# Side chains at the interface of a cytochrome c minibinder

The target was a cytochrome c from Gammaproteobacteria.

Target sequence: MPAGRPFSMESLMRGARLYQEQCAQCHGPDAQGHPDWQNPQVTAAPPLNGTGNEWKRTKAELLNAILNGVTRDGVPVMPAWKGRLTQQEAEDVIAWFQALWPVDVYEKWHKANADAPTAPRS

Starting minibinder: MNKKEIAERLKELLREAPKGDKRREVLIALVDAMAEEYNFEEFAESVKEIARLFLGDKEPEFSRMVDASQ

This is the structural model for those sequences.
């Protein structure tokens, strides 16, 4: 299978840095999620590496979660990064964790949600 | 050391990561692409950043090796 496509080196490097600095403390360094992520009694970050349910979200939904955060009943589940990350930087984070997805998971996601990913212009 | 030798050393260190580390394959592919496309200065900065982010206790020795190659 042709694999690993529209991710530029620059997006992946920026995304890797931003992910490790901003996301890994909750989602794990391998984007594996918190061990209790499936326990409804615990507020815990889900996997982003293709093994949870986040691969089923559109790119717009993933961007919205990063930029606007997630709050349930007045409790921040995930903080908002708007004002700390630009939209491009949030897309770079998405590119990084999508690169961790199994190729078949990425291909299913891309087919279901197909617009061209935002790639840096040289 | 030249970019190819540095790349091979970094990939060797990345392969020491535990099995199931999904980052390893992505990082190895990045190192190869950077060695092909970046000049030495761009390459050196990028691989030192990978080392800072991903090599833990092995980062300082790797980064010194890169600096000594300049």
């Amino acid at each position: 299978m042709p694999a690993g496509r529209p991710f530029s080196m620059e997006s992946l490097m920026r995304g890797a840095r931003l992910y490790q600095e901003q996301c890994a403390q909750c989602h794990g360094p391998d984007a594996q999620g918190h061990p209790d992520w499936q326990n409804p009694q615990v507020t815990a970050a889900p996997p982003l590496n293709g093994t949870g349910n986040e691969w089923k979200r559109t790119k717009a939904e993933l961007l919205n979660a990063i930029l606007n955060g997630v709050t349930r009943d007045g409790v921040p589940v995930m903080p908002a990064w708007k004002g700390r990350l630009t939209q491009q930087e949030a897309e770079d984070v998405i590119a990084w964790f999508q690169a961790l997805w199994p190729v078949d998971v990425y291909e299913k996601w891309h087919k279901a949600n197909a617009d061209a990913p935002t790639a840096p212009r040289s | 050391m030249n970019k190819k030798e540095i790349a091979e050393r970094l990939k060797e260190l990345l392969r020491e990561a535990p099995k199931g580390d999904k980052r390893r394959e992505v990082l190895i592919a990045l190192v190869d692409a950077m060695a092909e496309e970046y000049n030495f200065e761009e390459f050196a900065e990028s691989v030192k950043e990978i080392a800072r982010l991903f090599l833990g206790d092995k980062e300082p020795e790797f980064s010194r090796m890169v600096d000594a190659s300049q």

All structures and outcomes described here were computed, not measured.

## Step 1: V26M + L53M

The binder was changed by V26M + L53M, and predicted binding weakened. In helix 2, binder Val26 had rested against target Trp96, Ala99 and Leu100; methionine traded Leu100 for Leu12. In helix 3, binder Met53 kept the contact with target Arg17 and added Ala16. Flexible side chains may have cost more to order than they gained, but the contacts gave no clear cause. The starting design remained the current lead.

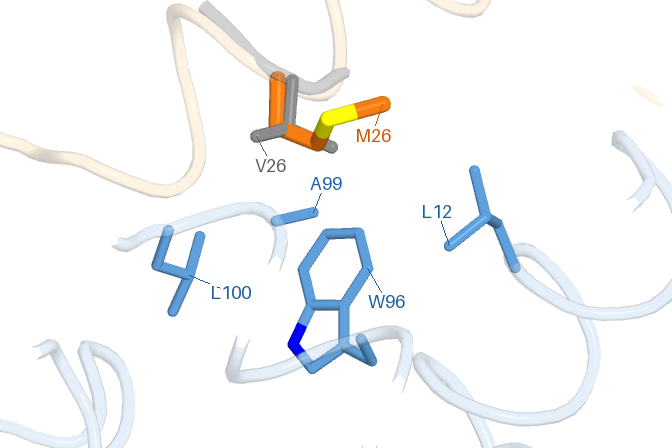
V26M near target Leu12, Trp96, Ala99 and Leu100, with the old side chain gray, the new one orange and target residues blue. Dashes in these pictures mark polar contacts in a single prediction; a bond that most other predictions lack is treated as absent in the text.

## Step 2: K19I + A29E

Think of K19I + A29E as a predicted upgrade to binding. Neither binder position had made a steady target contact. Now Glu29, in helix 2, lay against target Pro2 and hydrogen-bonded to the Ala3 backbone, while loop residue Ile19 grazed target Asp30. The backbone of binder Gly20 also gained a hydrogen bond to Asp30. These added attachments plausibly outweighed a new approach between binder Lys22 and the like-charged target Arg5. Both substitutions were carried forward.

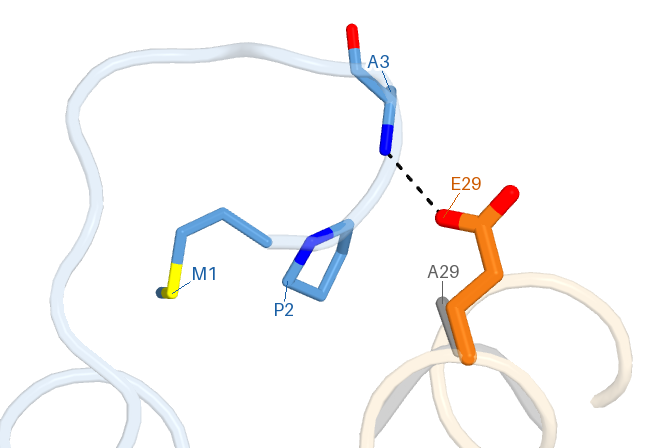
A29E beside target Met1, Pro2 and Ala3.

## Step 3: L30W + S46D

For L30W + S46D, the predicted effect on binding was strongly unfavorable. Binder Leu30, in helix 2, had sat against target Met9, Leu12 and Met13; tryptophan kept all three and reached Trp96. Binder Asp46, in helix 3, pressed on target Met13, which serine had only brushed. Binder Tyr38 lost a hydrogen bond to target Glu10. A bulky ring and a charge may both have fitted this hydrophobic patch poorly.

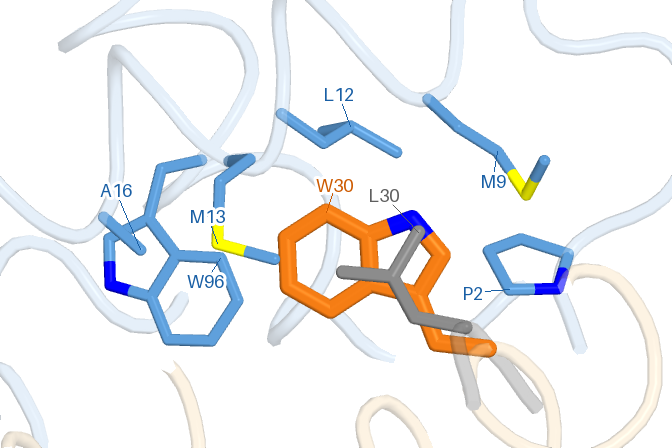
L30W among target Pro2, Met9, Leu12, Met13, Ala16 and Trp96.

## Step 4: K22I + E29Q

With K22I + E29Q came a large drop in predicted binding. Binder Ile22, in helix 2, kept lysine's contact with target Leu100 and removed the like-charge pairing with Arg5. Binder Gln29 lost glutamate's hydrogen bond to target Ala3 and only skimmed Met1, Pro2 and Ala3. A looser hold on that segment may have contributed, and removing an apparent repulsion did not rescue the pair.

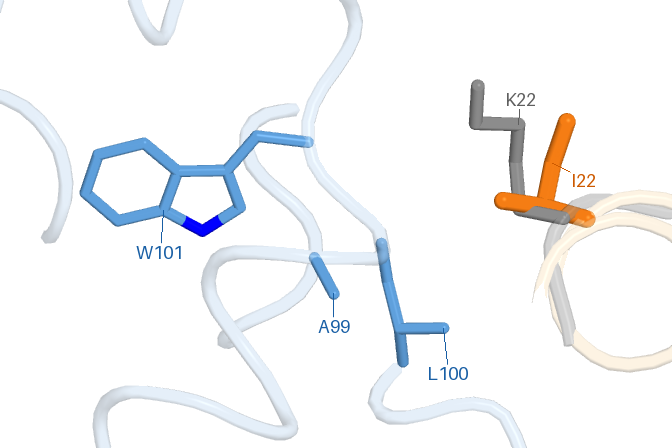
K22I beside target Ala99, Leu100 and Trp101.

## Step 5: E37D + I50Y

E37D + I50Y amounted to a major downgrade in modelled binding. Shortening binder Glu37, in helix 2, removed its contact with target Met9. In helix 3, binder Ile50 had lain against target Met13, whereas tyrosine hydrogen-bonded to that residue's backbone. Binder Met34 and Glu49 also lost contact with target Met9 and Met13, respectively. One new hydrogen bond apparently could not replace the packing around these methionines.

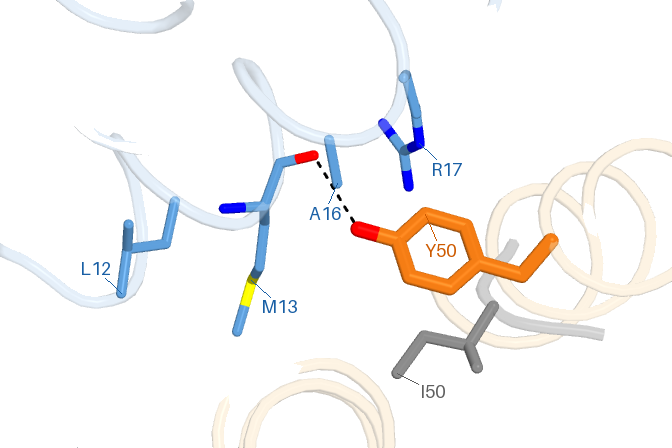
I50Y near target Leu12, Met13, Ala16 and Arg17.

## Step 6: R23Y + I50F

The effect of R23Y + I50F on computed binding was highly unfavorable. Binder Arg23, in helix 2, had formed a salt bridge with target Asp30 and a hydrogen bond to the Pro29 backbone. Tyrosine gave up both, bonding to target Gln20 and, through its own backbone, to Asp30. Binder Phe50 still touched target Met13, but binder Gly20 lost its bond to Asp30. The two rings may have disturbed the local fit.

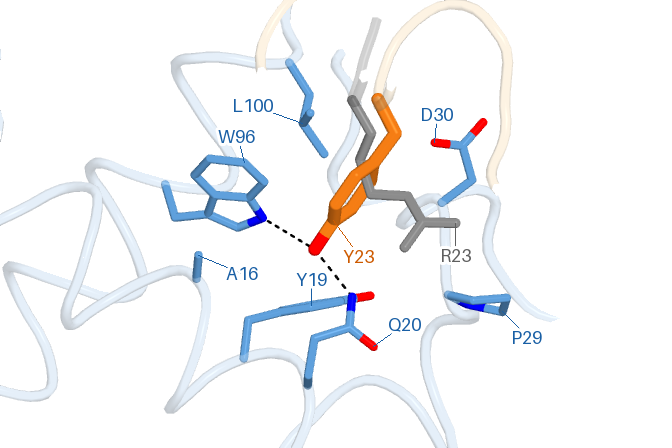
R23Y among target Ala16, Tyr19, Gln20, Pro29, Asp30, Trp96 and Leu100.

## Step 7: R23N + M34T

The binder was changed by R23N + M34T, with essentially no net effect on predicted binding. Binder Asn23 hydrogen-bonded to target Asp30 and the Pro29 backbone, without arginine's salt bridge or packing. In helix 2, binder Met34 had covered target Met9 and Met13, while threonine scarcely reached Met9. A small polar residue thus seemed workable at position 23, although a gain and a loss could have cancelled. The current lead stayed.

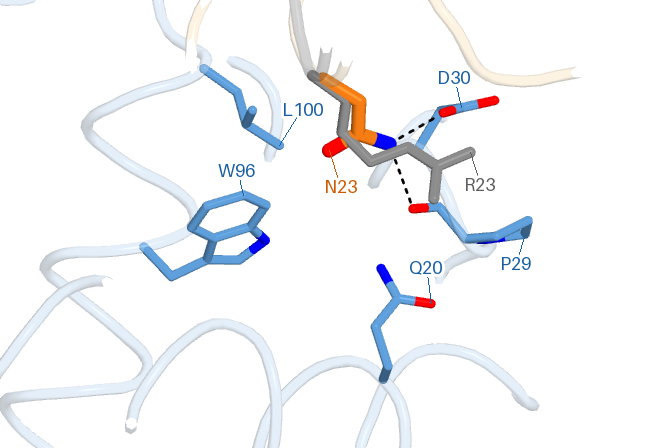
R23N near target Gln20, Pro29, Asp30, Trp96 and Leu100.

## Step 8: G20K + E49R

Think of G20K + E49R as a predicted downgrade to binding. Lysine at binder loop position 20 leaned on target Asp30 but lost glycine's backbone hydrogen bond. In helix 3, binder Arg49 stayed against target Met13 and switched the salt bridge from target Arg17 to Glu10. Binder Phe54 also left target Gln20. The new charge pairing apparently did not repay these losses.

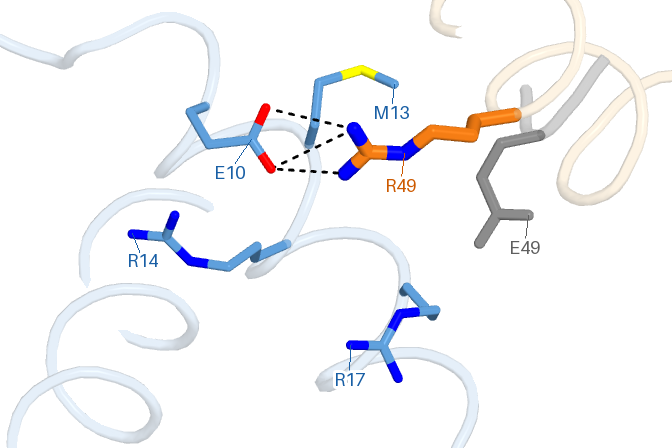
E49R near target Glu10, Met13, Arg14 and Arg17.

## Step 9: R23E + L30Y

R23E + L30Y proved strongly unfavorable for predicted binding. Binder Glu23 hydrogen-bonded to target Gln20, but placed a negative charge beside target Asp30, where arginine had offered attraction. Binder Tyr30 bonded to the target Phe7 backbone and kept Met9 and Leu12, losing Met13. Binder Val26 also lost target Trp96. Repulsion and disturbed hydrophobic packing were both plausible causes.

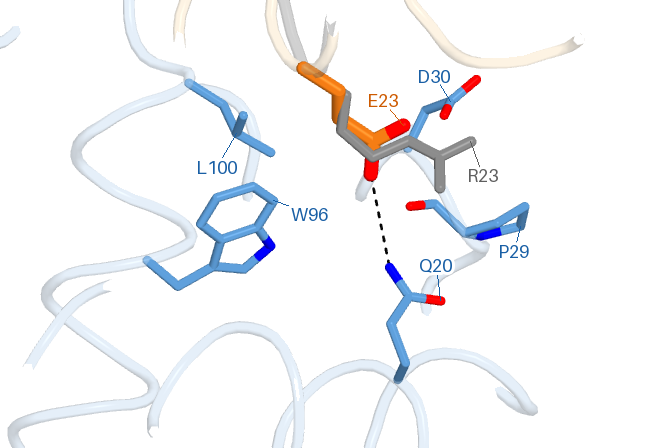
R23E with target Gln20, Pro29, Asp30, Trp96 and Leu100.

## Step 10: R23L + L53Y

After R23L + L53Y, binding was predicted to be impaired. Binder Leu23 still nestled against target Asp30, Trp96 and Leu100, but could not hydrogen-bond through its side chain. Binder Tyr53 extended from target Arg17 to Gln20 and Glu21, bonding to the latter. Meanwhile, binder Leu30 and Ala33 lost target Met9. Covering Asp30 with a nonpolar side chain may have been costly.

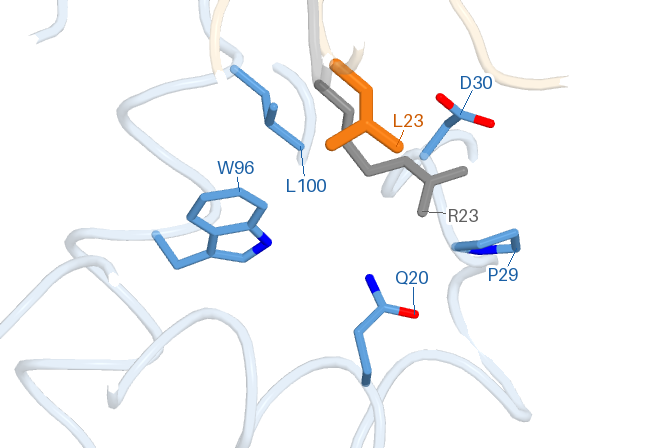
R23L beside target Gln20, Pro29, Asp30, Trp96 and Leu100.

## Step 11: K22Y + Y38D

K22Y + Y38D represented a severe downgrade in expected binding. Binder Tyr22 maintained the contact with target Leu100. Binder Tyr38, in a loop, had both packed against target Met9 and hydrogen-bonded to Glu10, whereas aspartate made no steady contact. Losing that dual role was a likely cause, though position 22 could also have contributed.

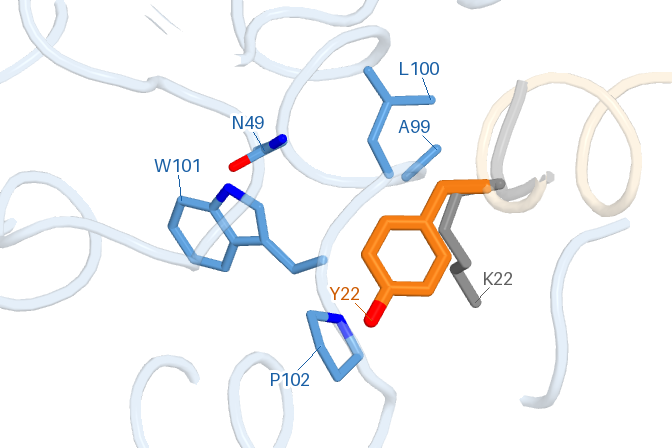
K22Y near target Asn49, Ala99, Leu100, Trp101 and Pro102.

## Step 12: K22D + E49D

For K22D + E49D, the computed effect on binding was unfavorable. Binder Asp22 still met target Leu100, without the like-charge pairing with Arg5. Binder Asp49 lost glutamate's salt bridge to target Arg17 and hardly reached Met13. Aspartate has the same charge but is one methylene shorter, which suggested that reach mattered here.

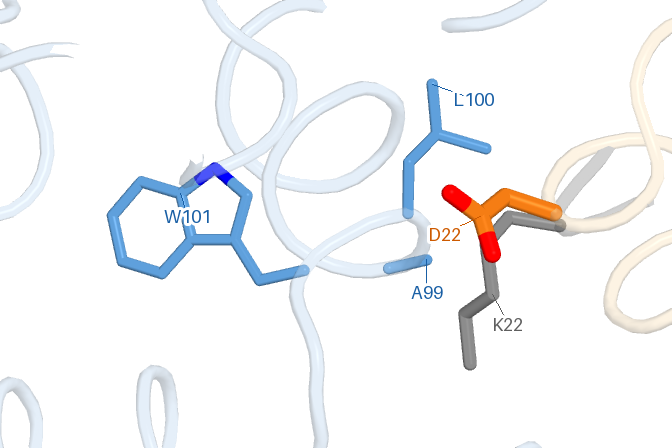
K22D beside target Ala99, Leu100 and Trp101.

## Step 13: M34H + E37M

The binder was changed by M34H + E37M, and modelled binding declined. Binder His34 retained target Met9 and Met13, and binder Met37 retained Met9. Binder Leu30 lost target Met13, but that had also happened in the neutral step 7. Polar histidine may have suited the methionines less well, yet the contacts left the decline largely unexplained.

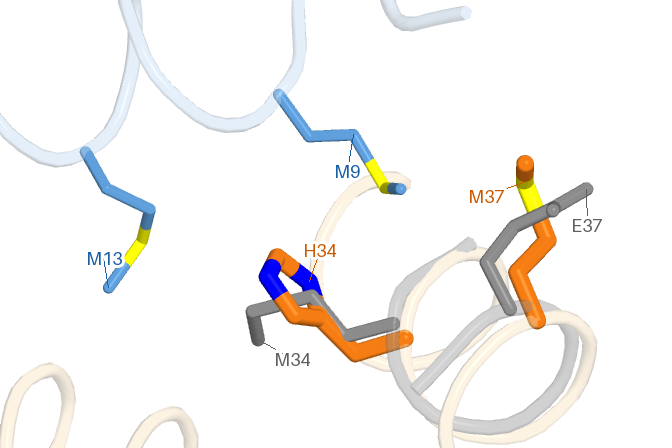
M34H + E37M against target Met9 and Met13.

## Step 14: R15E + E29F

Think of R15E + E29F as roughly neutral for predicted binding. Binder position 15, in helix 1, made no steady target contact with either charge. Binder Phe29 lost the hydrogen bond to target Ala3 but lay against both Pro2 and Ala3. Packing may therefore have stood in for the polar contact, which glutamine's light touch in step 4 had perhaps failed to do. Neither substitution was kept.

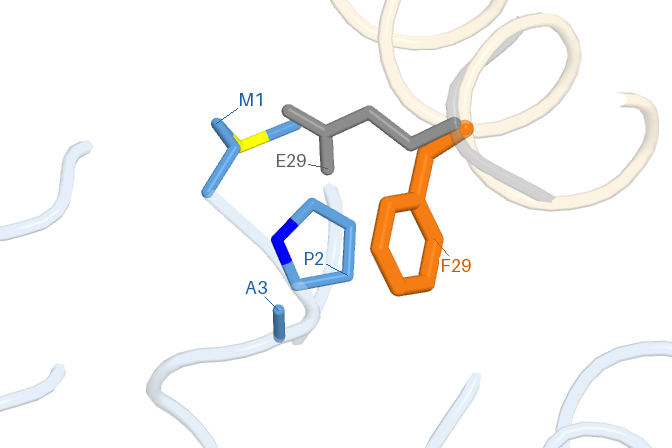
E29F beside target Met1, Pro2 and Ala3.

## Step 15: R23T + A33E

The predicted effect of R23T + A33E on binding was favorable. Binder Thr23 replaced arginine's many contacts with a hydrogen bond to target Asp30. Binder Glu33, in helix 2, touched target Met9 as alanine had, and binder Leu53 gained target Ala16. As in step 7, a compact polar residue seemed sufficient beside Asp30, although neither substitution could be credited alone. Both entered the current lead, in which binder Glu29 now rested on target Met1.

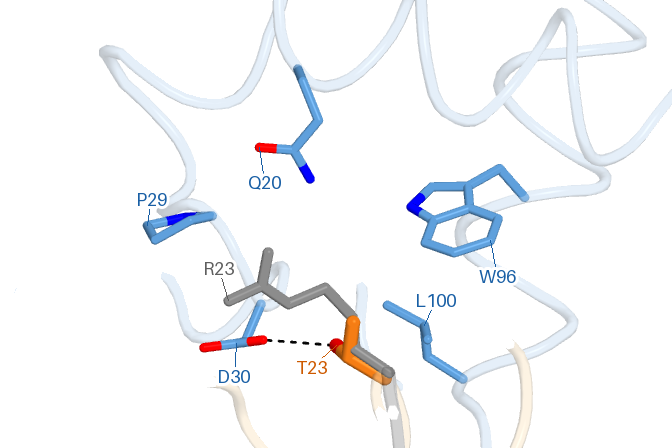
R23T near target Gln20, Pro29, Asp30, Trp96 and Leu100.

## Step 16: V26D + F54Y

Following V26D + F54Y, predicted binding fell sharply. The variant could not be placed reliably on the target, so its contacts were unknown. In the current lead, binder Val26 touched target Trp96 and Ala99, and binder Phe54, in helix 3, touched target Gln20 and Trp96. Adding a charge and a hydroxyl around that tryptophan probably imposed a cost for shedding water.

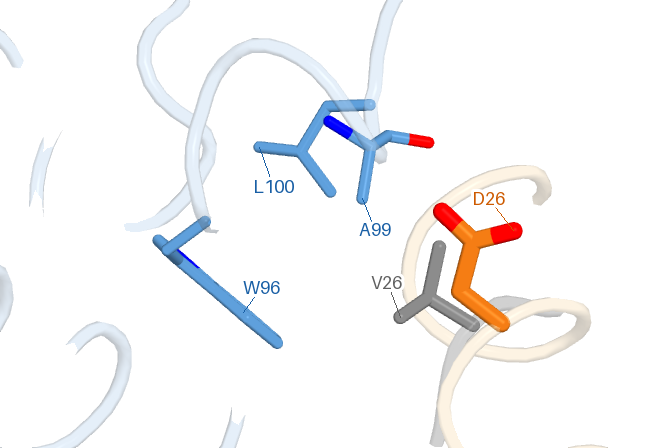
V26D laid onto the earlier design's pose, with target Trp96, Ala99 and Leu100.

## Step 17: E29D + L30W

E29D + L30W was a large downgrade in computed binding. The shorter binder Asp29 only grazed target Met1. Binder Trp30 kept target Leu12 and gained Met13 and Trp96, but lost Met9. As in step 3, binder Tyr38 lost its bond to target Glu10. The same pattern alongside a different second substitution strengthened the inference that tryptophan was too bulky here.

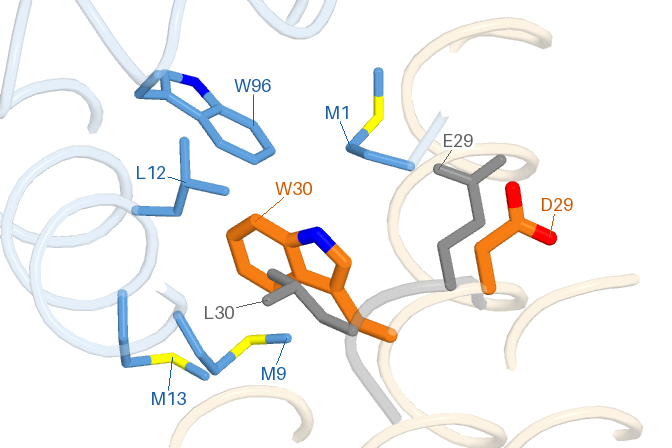
L30W + E29D among target Met1, Met9, Leu12, Met13 and Trp96.

## Step 18: L30H + E33L

For L30H + E33L, the expected effect on binding was very unfavorable. Binder His30 touched target Met9, Leu12 and Met13, while binder position 33 moved from target Met9 to Met1. Binder Met34 lost target Met9, and binder Tyr38 again lost its bond to target Glu10. Like the other rings tried at position 30, histidine may have fitted less well than leucine.

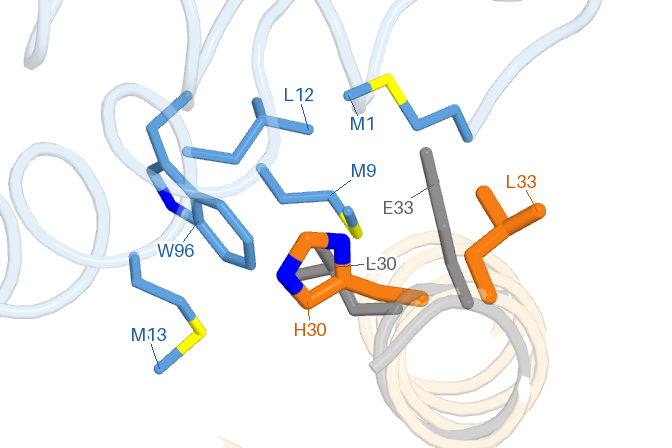
L30H + E33L among target Met1, Met9, Leu12, Met13 and Trp96.

## The resulting design

The best design came from step 15 and carried K19I + R23T + A29E + A33E. It was predicted to bind far better than the start, with a confidently modelled interface.

Final sequence: MNKKEIAERLKELLREAPIGDKTREVLIELVDEMAEEYNFEEFAESVKEIARLFLGDKEPEFSRMVDASQ

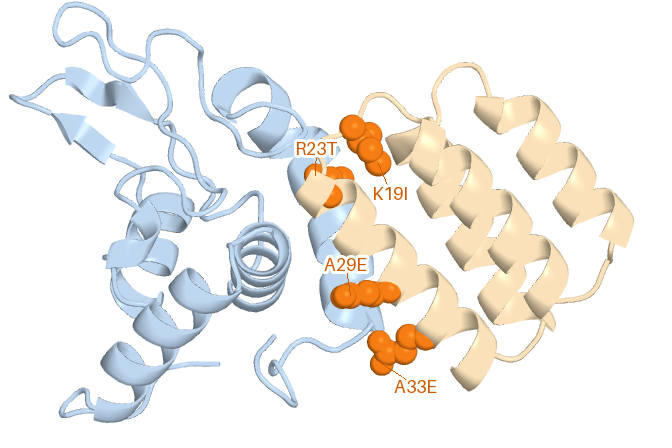
The final complex, with the target pale blue, the binder pale orange and side chains that differ from the start as orange spheres.

## What the predictions favor

Because substitutions came in pairs, each positional preference remains an inference.

The predictions favored nonpolar packing on two target patches. Binder Leu30, Met34 and Ile50 covered the one formed by Met9, Leu12 and Met13, while binder Val26, Leu27 and Phe54 surrounded Trp96. Every variant with a ring at binder position 30 or 50 fared much worse, as did the one that added polarity at 26 and 54.

Beside target Asp30, they favored glycine at binder position 20 and a small hydrogen-bonding residue at 23: threonine, with asparagine tolerated. Variants with tyrosine, leucine or glutamate at 23 lost ground.

Elsewhere they favored side chains with enough reach: binder Glu49 to target Arg17, binder Tyr38 to target Met9 and Glu10, binder Glu33 and Glu37 along target Met9, and glutamate, or possibly phenylalanine, at binder position 29 against the target's first residues. Binder Lys22 and Leu53 were best left in place. The changes to avoid were shortening those glutamates to aspartate, crowding the hydrophobic patches, and giving up established packing for a new hydrogen bond.